The target is a DUF1579 domain-containing protein from Sphingomonadales, of which the sequence shown may be a single domain.

Target: MDLTGFWTGTYWYFDHSQPVVPFLANLDDQGGSLSGSISEPDLHFGTGMRLEAILVGLREGRRVNFAKAYDGAGPFAHRVDYNGSLSDDGKVIKGSWYLSGYWGAFEMSRELLELEEPAEESVEATLAMEFELK

The starting design is an 84-residue minibinder.

Starting binder: MLIITLKEKSKPWTYLQQATVEDEDGEELELEMAQLKDPNVPTLEEATVVAFEDIIEFLEELARNGGRRRSYRSRRTGLFIRRR

This is the structural model for those sequences.
């Protein structure tokens, strides 16, 4: 099942030593070759700064494995390995993550971007402008 | 003239958006967008204004790349944009 699209999730340490971290992933799935980007808030220093990372991995059937590499370090200097399983309906991935000396769990899900009744609030706006694309 | 119609929802920790971009010929481009909530953009209405700026930048990138870009991330806001 193609994993292309936006995924939202959380990860946490097995011993609860750190806050639960929410994240947003933008995945591209080309025949099981996964690539993409991940954004998460910096909860370690509490700065509110956005941490950005790239994602590279594989999907084989229901098995999903990827590495997350944060921007600003070499491709493998701060790599976190994720290993998970895709649900039967293709909407949820759950599993474990590993970094040298540390580990925990994660869960992420996708839904269609439905703009029906809001969960907290919603807005619709229209902008018309003179613009040349070419 | 372009007409950009944008719909946004606020979730516990994300803003989710969808936009339709219509040119003067009636051709439509549909975009899906997402970003983490940013304490420096505290309301959905403010996120909407910033999203218009990011959409315009994406369209300019599209034009420079001959329409081949399917995905984009704003360095300014972290907004992800995908073509449907």
């Amino acid at each position: 099942m193609d994993l292309t699209g936006f995924w939202t999730g959380t990860y946490w340490y097995f011993d609860h030593s750190q806050p639960v971290v929410p994240f947003l992933a933008n995945l591209d799935d080309q025949g099981g070759s996964l690539s993409g980007s991940i954004s998460e808030p910096d909860l370690h220093f509490g700065t509110g700064m956005r941490l950005e990372a790239i994602l590279v991995g594989l999907r084989e059937g229901r098995r999903v494995n990827f590495a997350k590499a944060y921007d600003g370090a070499g491709p493998f200097a701060h790599r976190v390995d994720y290993n998970g399983s895709l649900s039967d309906d293709g909407k949820v991935i759950k599993g474990s993550w590993y970094l040298s000396g540390y580990w925990g769990a994660f869960e992420m899900s996708r839904e269609l971007l439905e703009l029906e009744e809001p969960a907290e609030e919603s807005v619709e706006a229209t902008l018309a402008m003179e613009f040349e694309l070419k | 003239m372009l007409i950009i119609t944008l719909k946004e929802k606020s979730k516990p920790w994300t803003y989710l958006q969808q936009a339709t971009v219509e040119d003067e010929d009636g051709e439509e481009l549909e975009l899906e967008m997402a970003q983490l909530k940013d304490p420096n953009v505290p309301t959905l209405e403010e996120a909407t204004v910033v999203a218009f700026e990011d959409i315009i930048e994406f369209l300019e990138e599209l034009a420079r790349n001959g329409g081949r870009r399917r995905s984009y991330r704003s360095r300014r806001t972290g907004l992800f944009i995908r073509r449907r």

The site has two parts. The binder's first strand pairs with the target's C-terminal stretch around V123–M129, while its other strands cover a sheet surface around target F6 and L24, bordered by charged residues. All structures and binding outcomes here are computed, not measured. Each round makes one substitution in the reference, the best binder so far.

## Round 1: L16R

Computationally, the binder carrying L16R binds far less favorably than the reference. L16, on the second strand, rests against target L113, and the variant cannot be placed reliably. A charge may be poorly tolerated at this hydrophobic contact.

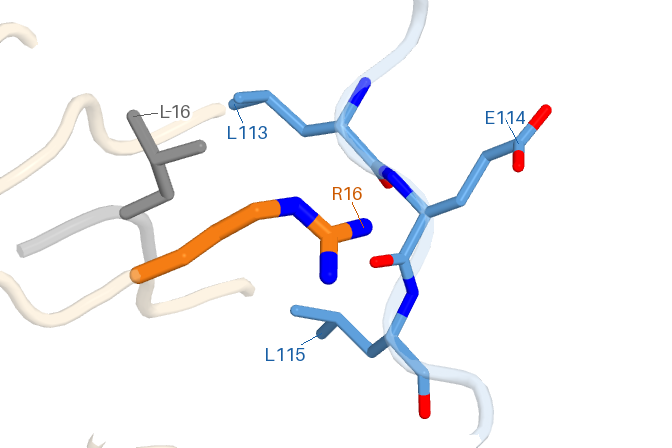
L16R, overlaid on the earlier pose, near target L113, E114 and L115, with the old side chain gray, the new orange and target residues blue. Dashes in these pictures mark polar contacts in a single prediction; some don't hold up in repeat predictions, and the text doesn't count them.

## Round 2: A63N

In the A63N variant, predicted binding is about as strong as in the reference. This helix position exchanges nonpolar contact with target L133 for a hydrogen bond to the target's K134 backbone, apparently an even trade. A63 is retained.

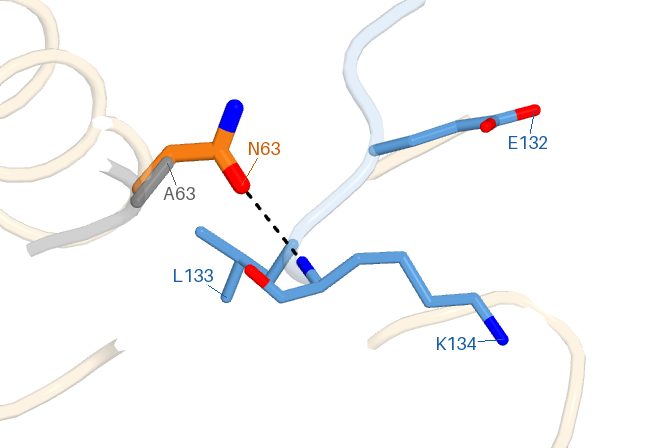
A63N beside target E132, L133 and K134.

## Round 3: K11N

After K11N, the binder is expected to bind much as before. This first-strand position goes from grazing target E120 to grazing T8 and L112. Binder S10 and K37 lose their polar bonds to target E120 and E121, suggesting that these contribute little here.

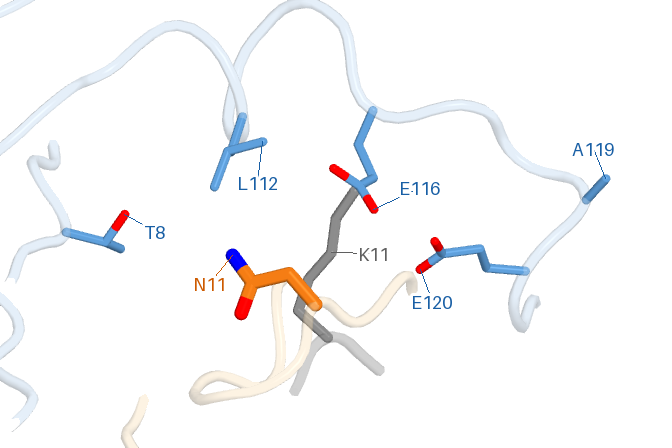
K11N with target T8, L112 and E120.

## Round 4: K11E

Against the reference, K11E roughly ties on predicted affinity. The glutamate only brushes target L112, while binder I4 and L6 lose backbone hydrogen bonds and some packing is gained elsewhere. Position 11 seems indifferent to charge, and lysine stays.

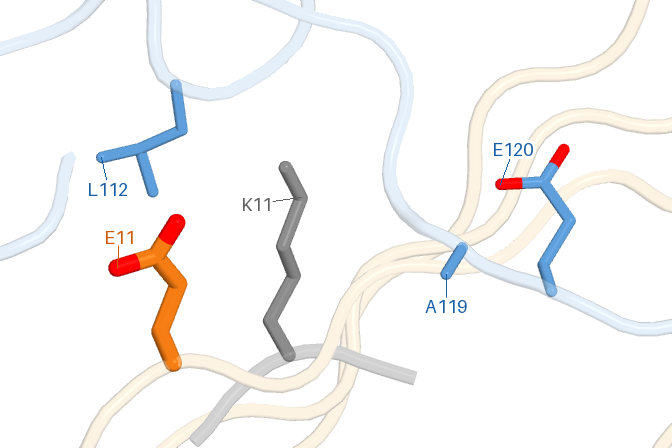
K11E with target L112, A119 and E120.

## Round 5: P12V

The modelled effect of P12V on binding is strongly unfavorable. P12 hardly meets target E120, yet the variant has no dependable placement. Proline's backbone restraint may shape the loop between the first two strands.

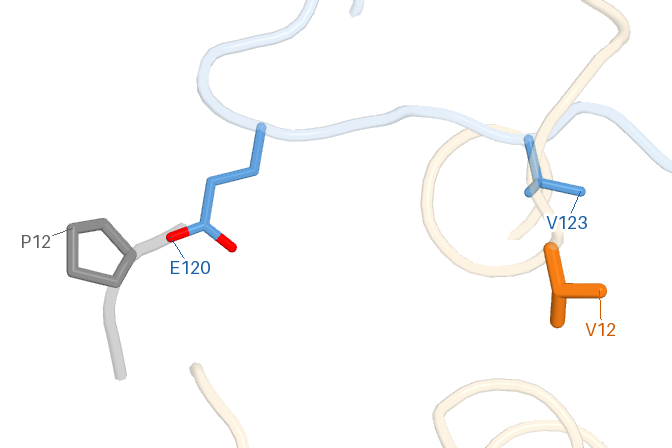
P12V, overlaid on the earlier pose, near target E120 and V123.

## Round 6: L36Y

L36Y is predicted to come out far behind the reference. L36, on the third strand, nestles among target F23, L24, S39 and E40. With tyrosine the binding geometry becomes uncertain, plausibly because the larger ring does not fit.

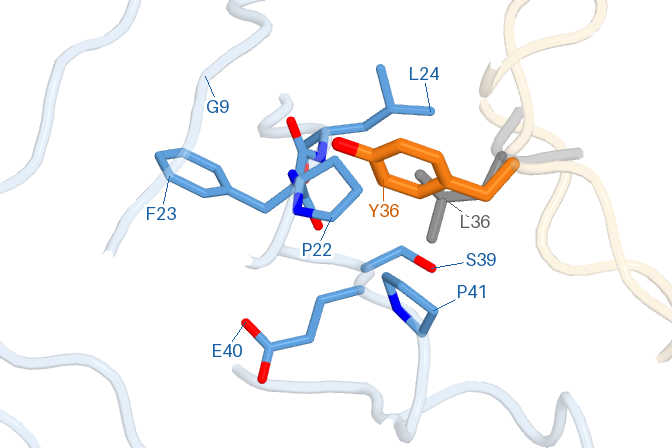
L36Y with target F23, L24, S39 and E40.

## Round 7: E8I

Computationally, the binder carrying E8I binds more favorably than the reference. Both residues form a backbone hydrogen bond with target V123, and binder L36 now also reaches target P41. Isoleucine favors strands and suits a valine neighbor, so it may steady the pairing. E8I is carried forward.

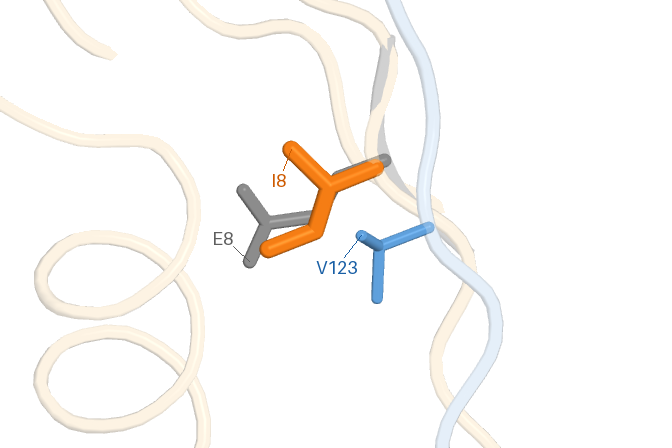
E8I beside target V123.

## Round 8: L16R

In the L16R variant, now built on E8I, predicted binding is stronger than in the reference. Here L16 only skims target E114, R16 lightly contacts target F6, and binder L36 gains contact with target R50. Unlike in round 1, leucine has no firm contact to surrender, which may explain the reversal. L16R is carried forward.

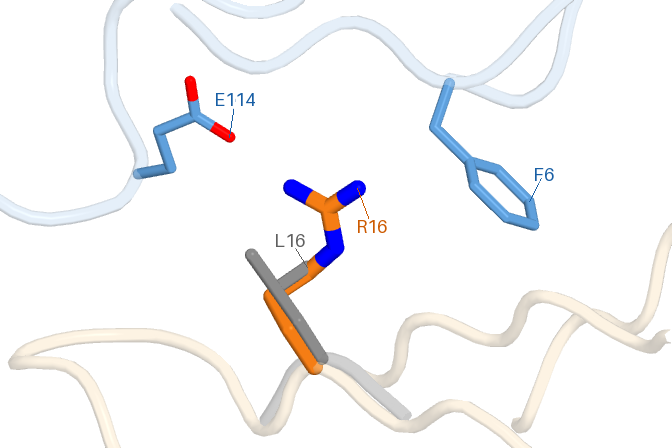
L16R with target F6 and E114.

## Round 9: W13D

After W13D, the binder is expected to bind more loosely. The loop residue still meets target P22, but binder L36 trades target P41 and R50 for F23. A small, charged side chain probably covers proline less well than tryptophan does.

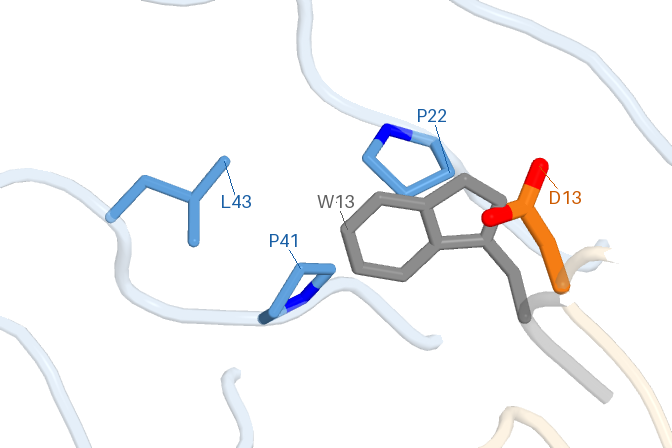
W13D with target P22, P41 and L43.

## Round 10: I3T

Against the reference, I3T is about even on predicted affinity. Either first-strand side chain makes only glancing contact with target T126–A128, and both are β-branched, which may explain the tolerance. I3 is retained.

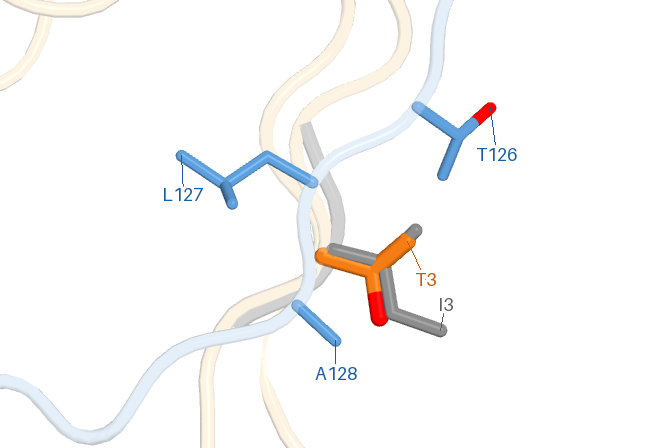
I3T alongside target T126, L127 and A128.

## Round 11: Q35A

The modelled effect of Q35A on binding is unfavorable. Both residues merely brush target L24, but binder I8 loses packing against target V123, and L36 against target R50. The cost seems indirect, perhaps because alanine supports the third strand less well.

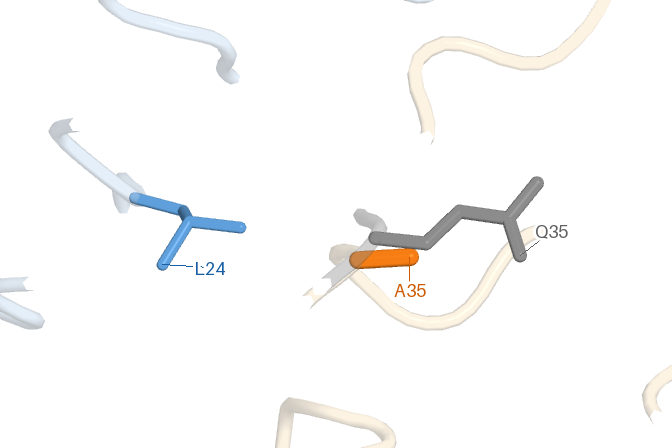
Q35A beside target L24.

## Round 12: T14V

T14V is predicted to come out ahead of the reference. T14, on the second strand, has no persistent target contact, whereas V14 sits against target L24. Binder P39 also gains target G48. Replacing a hydroxyl with a methyl preserves the shape and likely suits the leucine surface. T14V is carried forward.

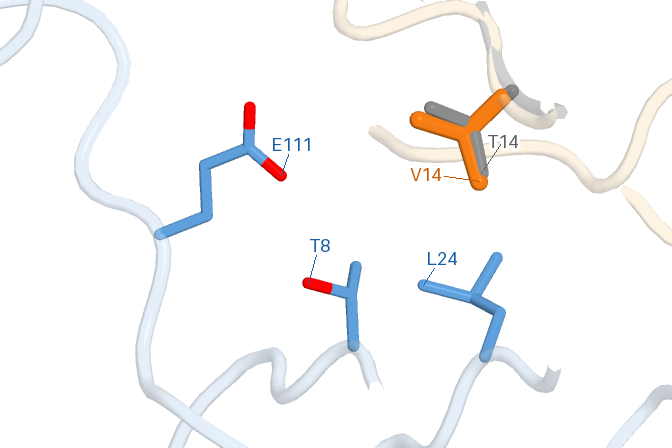
T14V with target T8, L24 and E111.

## Round 13: T77R

Computationally, the binder carrying T77R binds less favorably than the reference. T77 grazes target R50, while R77 hydrogen-bonds to it through its own backbone. However, binder V14, L36 and P39 lose contact with target L24, P41 and M49, respectively. Those losses, or the neighboring positive charges, may outweigh the gain.

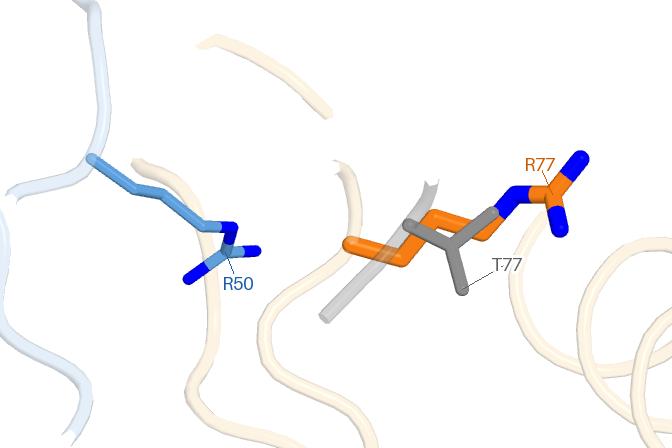
T77R beside target R50.

## Round 14: R76F

In the R76F variant, predicted binding is much weaker than in the reference. The loop backbone at R76 hydrogen-bonds to target R50, and with phenylalanine no credible complex emerges. A hydrophobic ring may unsettle this polar loop.

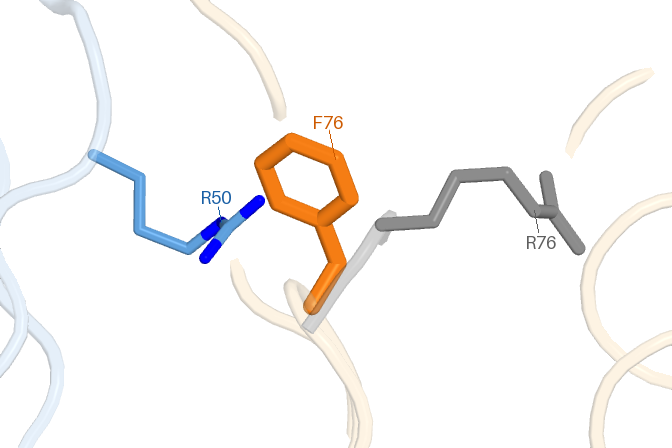
R76F, overlaid on the earlier pose, near target R50.

## Round 15: R76I

After R76I, the binder is expected to bind far more loosely, again without a trustworthy placement. The original bond to target R50 uses the backbone, so contacts alone do not explain either result. The loop may need a polar or flexible residue here.

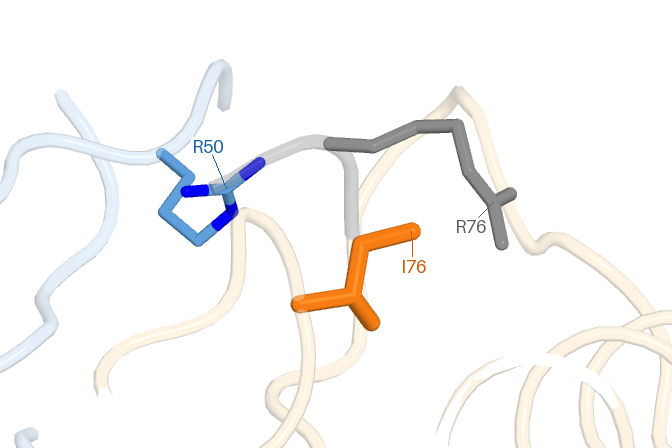
R76I, overlaid on the earlier pose, near target R50.

## Round 16: S10N

Against the reference, S10N loses on predicted affinity. Asparagine keeps serine's backbone hydrogen bond and packing with target E121, but binder V14 shifts from target L24 to T8. The larger first-strand side chain may displace the adjoining turn.

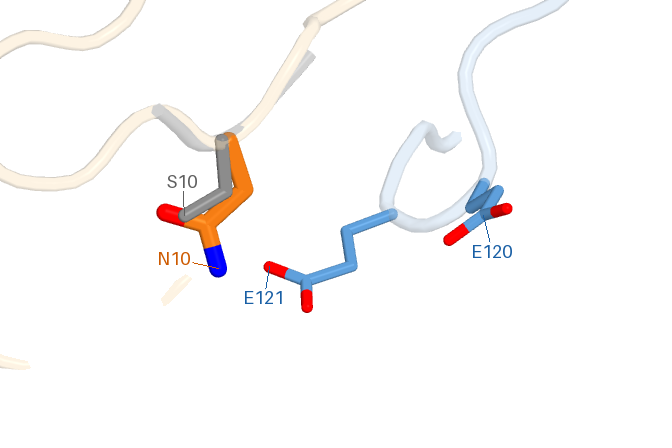
S10N with target E120 and E121.

## Round 17: R16K

The modelled effect of R16K on binding is unfavorable. R16 now lies against target F6, whereas lysine only skims target L112 and E114, and binder V14 loses target L24. Charge alone appears insufficient, and arginine's flat guanidinium group may suit the aromatic ring better.

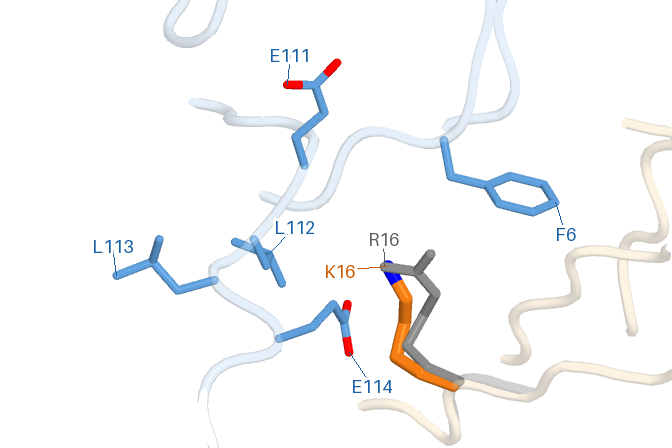
R16K with target F6, L112 and E114.

## Round 18: Q18L

Q18L is predicted to come out behind the reference. Neither residue at this second-strand position holds a lasting target contact, so direct interactions do not explain the loss. Binder V14 again moves from target L24 to T8, and P39 loses target M49.

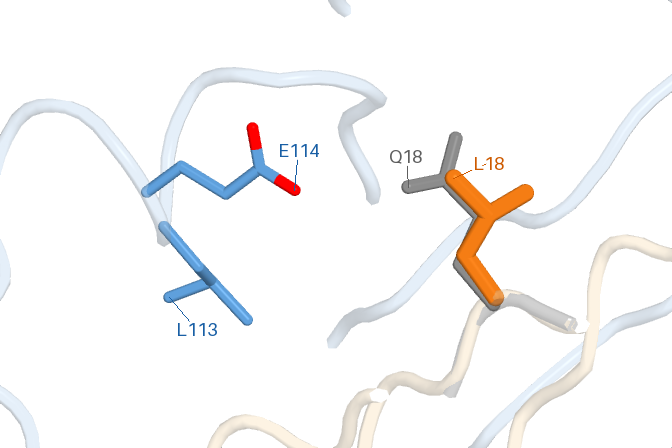
Q18L with target L113 and E114.

## The final design and what the target favors

The best design combines E8I, L16R and T14V, and is predicted to bind far better than the start, with a confidently modelled interface.

Final binder: MLIITLKIKSKPWVYRQQATVEDEDGEELELEMAQLKDPNVPTLEEATVVAFEDIIEFLEELARNGGRRRSYRSRRTGLFIRRR

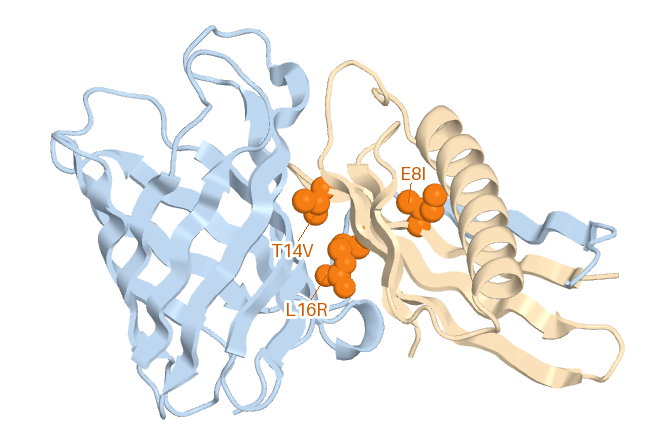
The final complex, with the target pale blue, the binder pale orange and side chains that differ from the start as orange spheres.

The predictions favor a binder strand that pairs through positions 2, 4, 6, 8 and 10 with target M129, L127, A125, V123 and E121, with isoleucine at 8 and serine at 10. Binder helix residues L44, F52, I56 and L59 add hydrophobic cover along this stretch.

On the sheet, target F6 and L24 are met by binder A34 and F80, with valine favored at 14 and, once I8 is present, arginine at 16. Binder W13 covers target P22, and L36 fits against target S39–P41. At the rim, binder D38 forms a salt bridge with target R50, binder R73 and R75 with target D71, and binder R82 with target D28, although these binder positions are not varied.

Binder positions 3, 11 and 63 tolerate the polar replacements tried. The predictions argue against tyrosine at 36, hydrophobic residues at 76, arginine at 77, and the replacements tried for P12, Q18 and Q35 despite their minimal contact. They also disfavor changes that draw binder V14 away from target L24.